# Antibody substitutions against a SnoaL-like domain-containing protein

The target is a SnoaL-like domain-containing protein: MNLRKLLFLCLLLPAGNKIAADNKPVEETIIALERAAMDRWAKGDPDGFIELSTDDVVYIDPFLEQKFEGIDQLKELYETIRGKVEIDRYEFIRPVVQAAGGCAVLTYNFISYYKEEVHKWNCTEVYRLETSGKWKIIHTHWSLVKPLK

The starting antibody Fv, numbered sequentially along each chain: VH: EVQLVESGGGLVQPGGSLRLSCAASGFRFKFFTLNWVRQAPGKGLEWVGEIRDILYSYTTHYAESVKGRFTISRDDSKNSLYLQMNSLKTEDTAVYYCAREPNPHLFFMPLKERPFPWGQGTTVTVSS VL: DIVMTQTPLSLSVTPGQPASISCKSSQSLLDEFGYTEMNWVLQKPGQSPQRLIYEVSKRASGVPDRFSGSGSGTDFTLKISRVEAEDVGVYYCMQSLEGLTFGQGTKLEIK

In silico complex, binder last:
């Protein structure tokens, strides 16, 4: 469905470097979506990621013994930290998007700064192009880079 | 405003039973580990036990001094923590506090504060 | 079982003077994520306990900056740079790695 639309679009753009052209607009779009959601998160607003995620999103991080399935569980967890997260600045390090049809996998290393604290993480986000034409997160996976004090 | 209010304390004879409650409000109860801590008259603080949250399957852990006699449970639909105390001894005489552990660390987010709220306590007296 | 050993058990201080309390844990309090689960708790007369310091050196909200925590490994210290009358109470070190375990307490009094 969305995968066929994206593949059809790729086939309709034969000029230039097909591999590079297939990834660049999607890569820029996906990174911009992630950054917009992270900007809101950094000010204590989790709704950026909630709105960007599908109802059936799967979520994993190192502090959860069991994965979350569905947006309702994620909403409930994020309500415990609404307004409490504060990040002075952050960096997406070496973001890479691997796209195939209506699926895009974003990976990056992440550094957040708050006062004297520095926190490092690795992230995988899987985006799907929905029938609406919007890219949304269907899977989020965070791993911790052990903090040094 | 996070609130924790203990109740159910009273006078009980050795060998008896008593059930304490802790009513919680102002936070998403089901995502937090909860503890019972007690303080005997004129003594220091002593951990009684914990019950973890839904993400950890509500596992419980107990201090050795109360294992087999005390049971911690919770009802997330009522925002309530319980302590069932059986086979009570005079050394169980104390003020009993409930306390909520802070949010766990979550990815890429320093929290500007990690509060560790305590209730006001309820008194249990075990004497003949 | 993690044992927390606290010294001194009683401390009498002239207002405006510094105070220092030591705590030793029987084992490392470092968790698998690199956080050290070491806390200082104050119980003022007639009140419930309240946490002053967490993760060795981080002050809880509303705690004056005259309170500072330090330490590494199994050795930890709470310092009050200038003791005030409102600081009276019992100070406990507390580990939060495996359950909660408290030191014996240090009663702080004003001379």

All structures and outcomes here, whether gains, losses or ties, are computed estimates rather than measurements.

## Design 1

Q: What do heavy-chain L106Y + light-chain G34A, in CDR-H3 and CDR-L1, do together?

A: Predicted binding is about the same. Heavy-chain Leu106 rests against target Ile81, whereas tyrosine finds no stable partner. Light-chain Ala34 gains packing on target Pro147, but heavy-chain Lys30 and Tyr56 each lose an interaction. Neither substitution is kept.

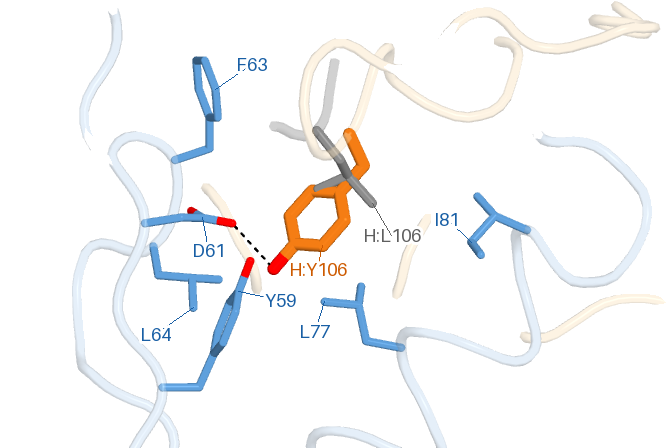
Heavy-chain L106Y, old side chain gray and new orange, with target Tyr59, Asp61, Phe63, Leu64, Leu77 and Ile81 in blue. Throughout, dashed lines are the polar contacts of just the one model drawn; a bond that most other predictions lack is treated as absent in the text.

## Design 2

Q: How does light-chain Y35E, in CDR-L1, compare with the parent sequence?

A: The two are level in predicted binding. Both residues only graze target His119. A salt bridge appears between heavy-chain Arg114 and target Glu117 without evident benefit, and tyrosine stays.

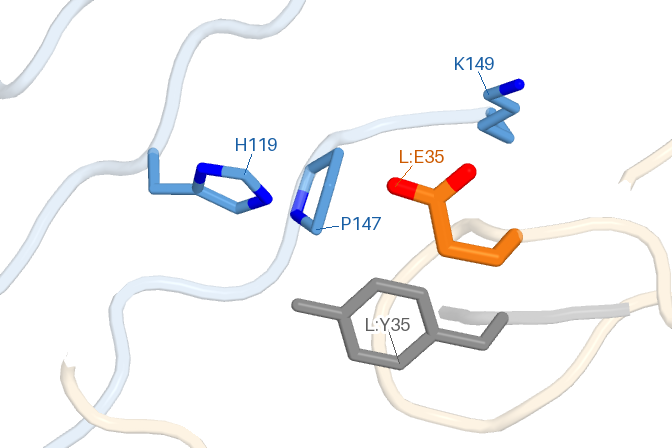
Light-chain Y35E with target His119, Pro147 and Lys149.

## Design 3

Q: What follows from heavy-chain Y56K in CDR-H2?

A: Predicted binding hardly moves. Tyrosine hydrogen-bonds to the backbone of target Phe63 and lies against Glu65, while lysine only brushes them despite complementing the glutamate's charge. Those contacts appear dispensable, and the parent sequence stands.

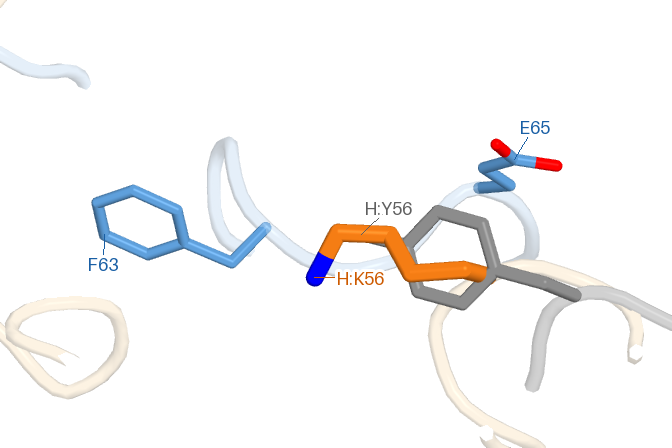
Heavy-chain Y56K with target Phe63 and Glu65.

## Design 4

Q: How does heavy-chain N103M, in CDR-H3, fare?

A: It ties with the parent sequence in predicted binding and is not kept. Asparagine's hydrogen bond to the backbone of target Thr80 gives way to methionine packing on Thr80 and Ile81 in the same helix, plausibly an even trade.

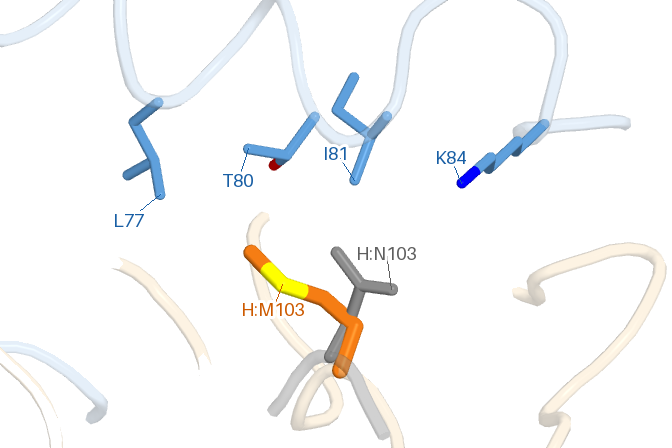
Heavy-chain N103M with target Leu77, Thr80, Ile81 and Lys84.

## Design 5

Q: What is the effect of heavy-chain L106H?

A: Predicted binding is essentially unchanged, so leucine stays. Like tyrosine, histidine gives up the contact with target Ile81 and makes no lasting replacement, suggesting that this contact contributes little.

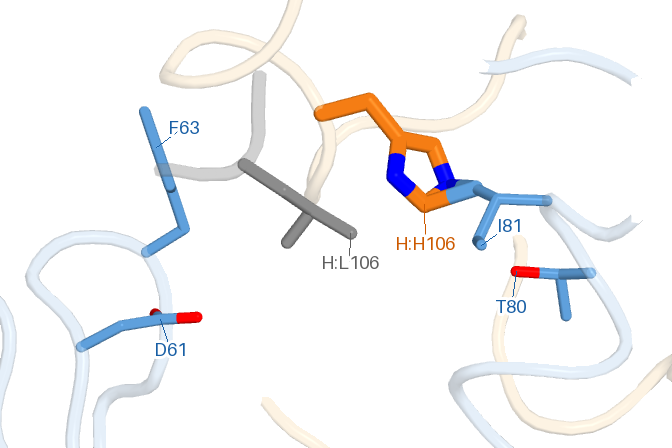
Heavy-chain L106H with target Asp61, Phe63, Thr80 and Ile81.

## Design 6

Q: What happens with heavy-chain F107A in CDR-H3?

A: Predicted binding is stronger, and this becomes the parent sequence. Phenylalanine presses against target Tyr59, Asp61, Trp121 and Trp142. Alanine retains all but Tyr59, and its backbone now hydrogen-bonds to Asp61. Removing the ring may let the loop settle more comfortably, although heavy-chain Pro110 and Lys112 lose some packing.

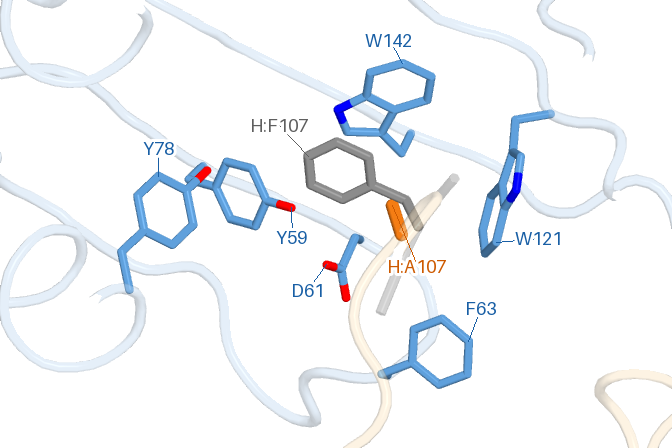
Heavy-chain F107A with target Tyr59, Asp61, Trp121 and Trp142.

## Design 7

Q: With heavy-chain Ala107 in place, what does the adjacent L106A do?

A: It leaves predicted binding similar and is set aside. Leucine now lies against target Leu77 and Tyr78, which alanine cannot hold, and heavy-chain Asn103 and Ala107 lose hydrogen bonds. New packing by heavy-chain His105 on target Leu64 and Leu77 may compensate.

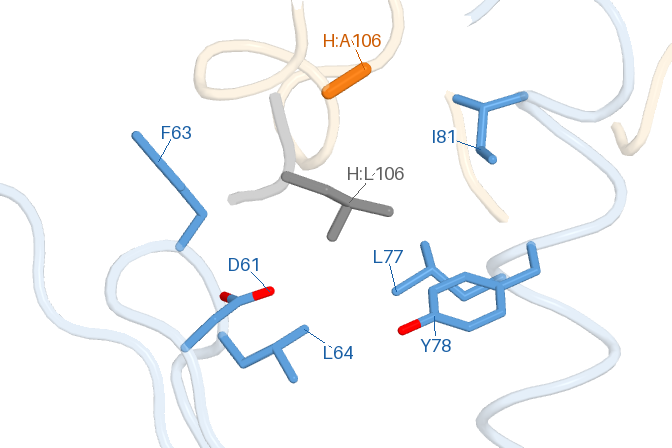
Heavy-chain L106A with target Asp61, Leu64, Leu77 and Tyr78.

## Design 8

Q: What comes of light-chain F33W in CDR-L1?

A: Predicted binding holds steady. The larger ring keeps target Phe63 but exchanges Leu144 for His119 and Trp121. Light-chain Tyr35 gains hydrogen bonds while heavy-chain Tyr56 loses its own, apparently a balanced rearrangement. Phenylalanine stays.

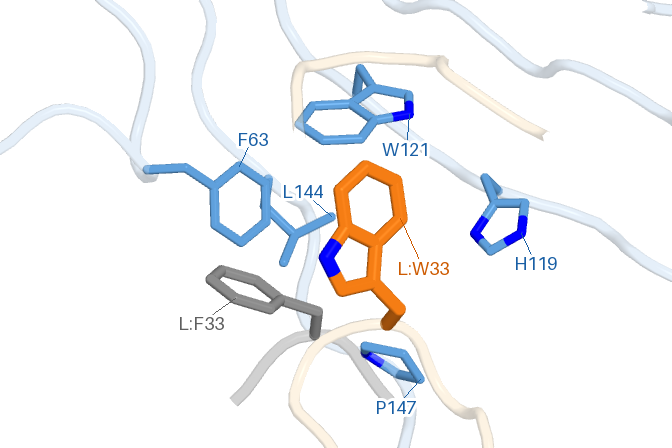
Light-chain F33W with target Phe63, His119, Trp121 and Leu144.

## Design 9

Q: How does heavy-chain L55T, in CDR-H2, compare?

A: Predicted binding is comparable, and the parent sequence remains. Threonine preserves leucine's contacts with target Leu64 and Phe68 and adds a backbone-to-backbone hydrogen bond with Glu65. The contacts do not explain why this brings no gain.

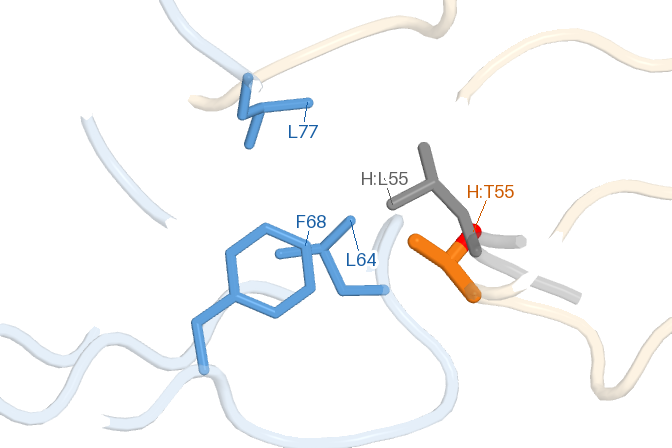
Heavy-chain L55T with target Leu64, Phe68 and Leu77.

## Design 10

Q: What does heavy-chain F31R do in CDR-H1?

A: It makes predicted binding weaker and is dropped. Phenylalanine covers Glu76, Leu77 and Thr80 on a target helix. Arginine forms a salt bridge with Glu76 but loses Leu77, and heavy-chain Leu55 parts from target Leu64. The charge pair and some added CDR-H3 packing probably cannot replace these hydrophobic contacts.

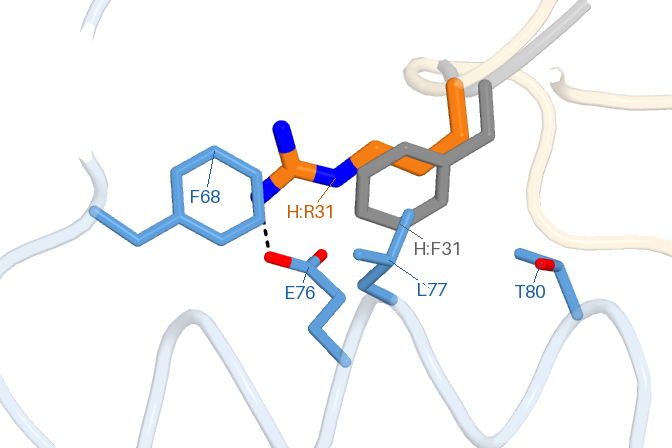
Heavy-chain F31R with target Phe68, Glu76, Leu77 and Thr80.

## Design 11

Q: What about the neighboring heavy-chain K30R?

A: There is no real shift in predicted binding. Either residue lies against target Glu76 and forms a salt bridge with it, so the two positive side chains seem interchangeable. Lysine is retained.

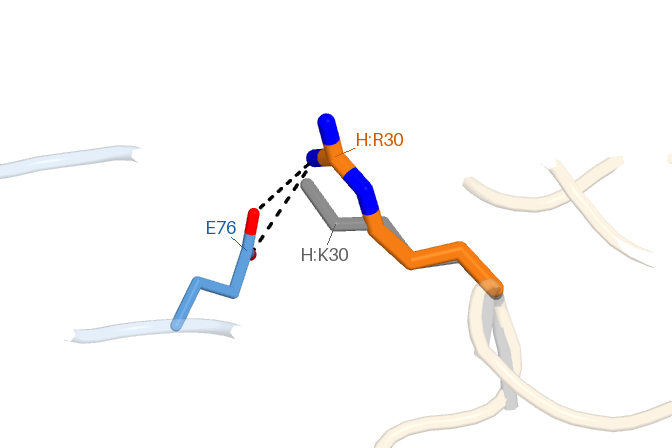
Heavy-chain K30R with target Glu76.

## Design 12

Q: How does heavy-chain F108A, in CDR-H3, fare?

A: Predicted binding is far stronger, and the substitution is carried forward. Phenylalanine contacts target Met38, Trp41, Phe110, Trp121 and Trp142. Alanine packs only against Phe110 and Trp142 but preserves the backbone hydrogen bond to Trp41. Contacts alone do not explain the gain; the ring may crowd this aromatic pocket.

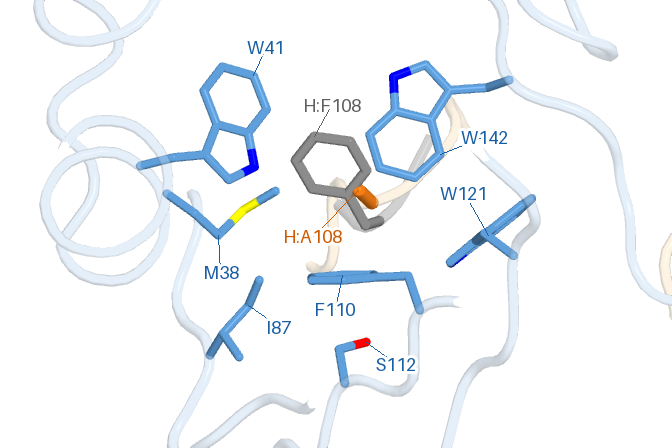
Heavy-chain F108A with target Met38, Trp41, Phe110, Trp121 and Trp142.

## Design 13

Q: What follows from heavy-chain M109S, next along CDR-H3?

A: The result is stronger predicted binding, and serine joins the parent sequence. Methionine leans on target Trp41 and Ile81, whereas serine only skims Trp41 and Val85, and heavy-chain Asn103 loses a hydrogen bond. No new interaction accounts for the gain, though reduced bulk could again ease the fit.

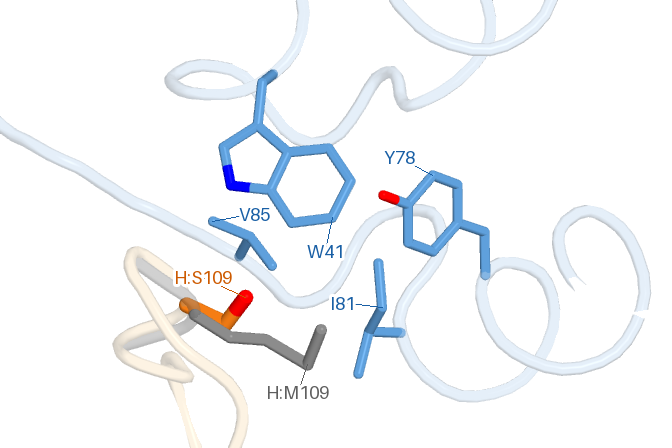
Heavy-chain M109S with target Trp41, Tyr78, Ile81 and Val85.

## Design 14

Q: What is the effect of heavy-chain H105R in CDR-H3?

A: Predicted binding stays about level, so histidine remains. Both side chains rest on target Phe63, and arginine's charge finds no partner on the target.

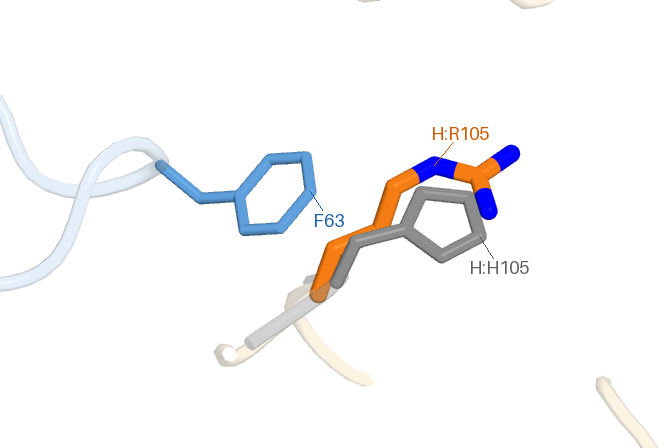
Heavy-chain H105R with target Phe63.

## Design 15

Q: What happens with heavy-chain N103E + H105R?

A: Together they give stronger predicted binding, and both are kept. Glutamate trades asparagine's hydrogen bond to the target Thr80 backbone for packing on Ile81 and Lys84 and a salt bridge with Lys84. Arginine keeps the contact with target Phe63. Since H105R alone and the earlier N103M are neutral, the salt bridge is a plausible cause, but N103E is not tested alone and may depend on its partner.

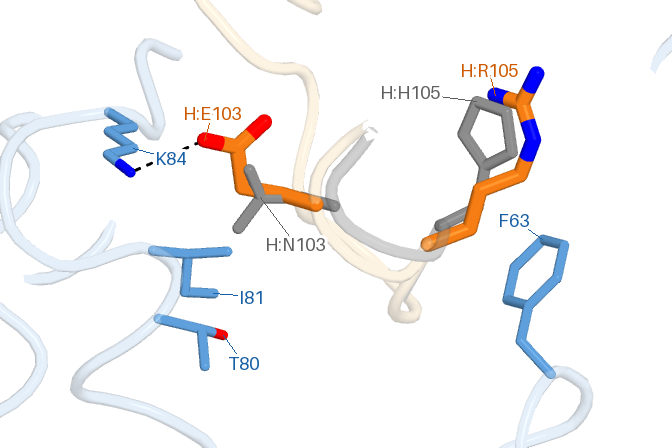
Heavy-chain N103E + H105R with target Phe63, Thr80, Ile81 and Lys84.

## What the predictions favor

Design 15 is the best overall, with far stronger predicted binding than the start. It carries heavy-chain N103E + H105R + F107A + F108A + M109S.

Its sequence: VH: EVQLVESGGGLVQPGGSLRLSCAASGFRFKFFTLNWVRQAPGKGLEWVGEIRDILYSYTTHYAESVKGRFTISRDDSKNSLYLQMNSLKTEDTAVYYCAREPEPRLAASPLKERPFPWGQGTTVTVSS VL: DIVMTQTPLSLSVTPGQPASISCKSSQSLLDEFGYTEMNWVLQKPGQSPQRLIYEVSKRASGVPDRFSGSGSGTDFTLKISRVEAEDVGVYYCMQSLEGLTFGQGTKLEIK

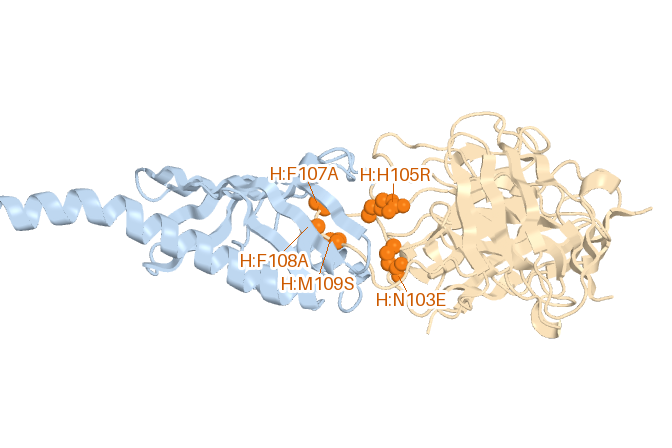
The final complex, target pale blue and antibody pale orange, with side chains that differ from the start as orange spheres.

CDR-H3 carries most of the modelled interface. The predictions favor small side chains at heavy-chain positions 107 to 109, with alanines against the aromatic target strands and backbone hydrogen bonds to target Asp61 and Trp41. They also favor an acidic heavy-chain residue 103 opposite target Lys84, at least alongside heavy-chain Arg105. Heavy-chain Pro110, Leu111 and Lys112 hold the target loop from Gly83 to Ile87, though no substitution tests them.

Along the target helix, the predictions favor hydrophobic phenylalanine at heavy-chain position 31 and accept either lysine or arginine at 30. Heavy-chain positions 55, 56, 105 and 106 and light-chain positions 33 to 35 tolerate the substitutions tried. The choices to avoid are arginine at heavy-chain position 31 and bulky side chains at 107 to 109, even when they touch more of the target.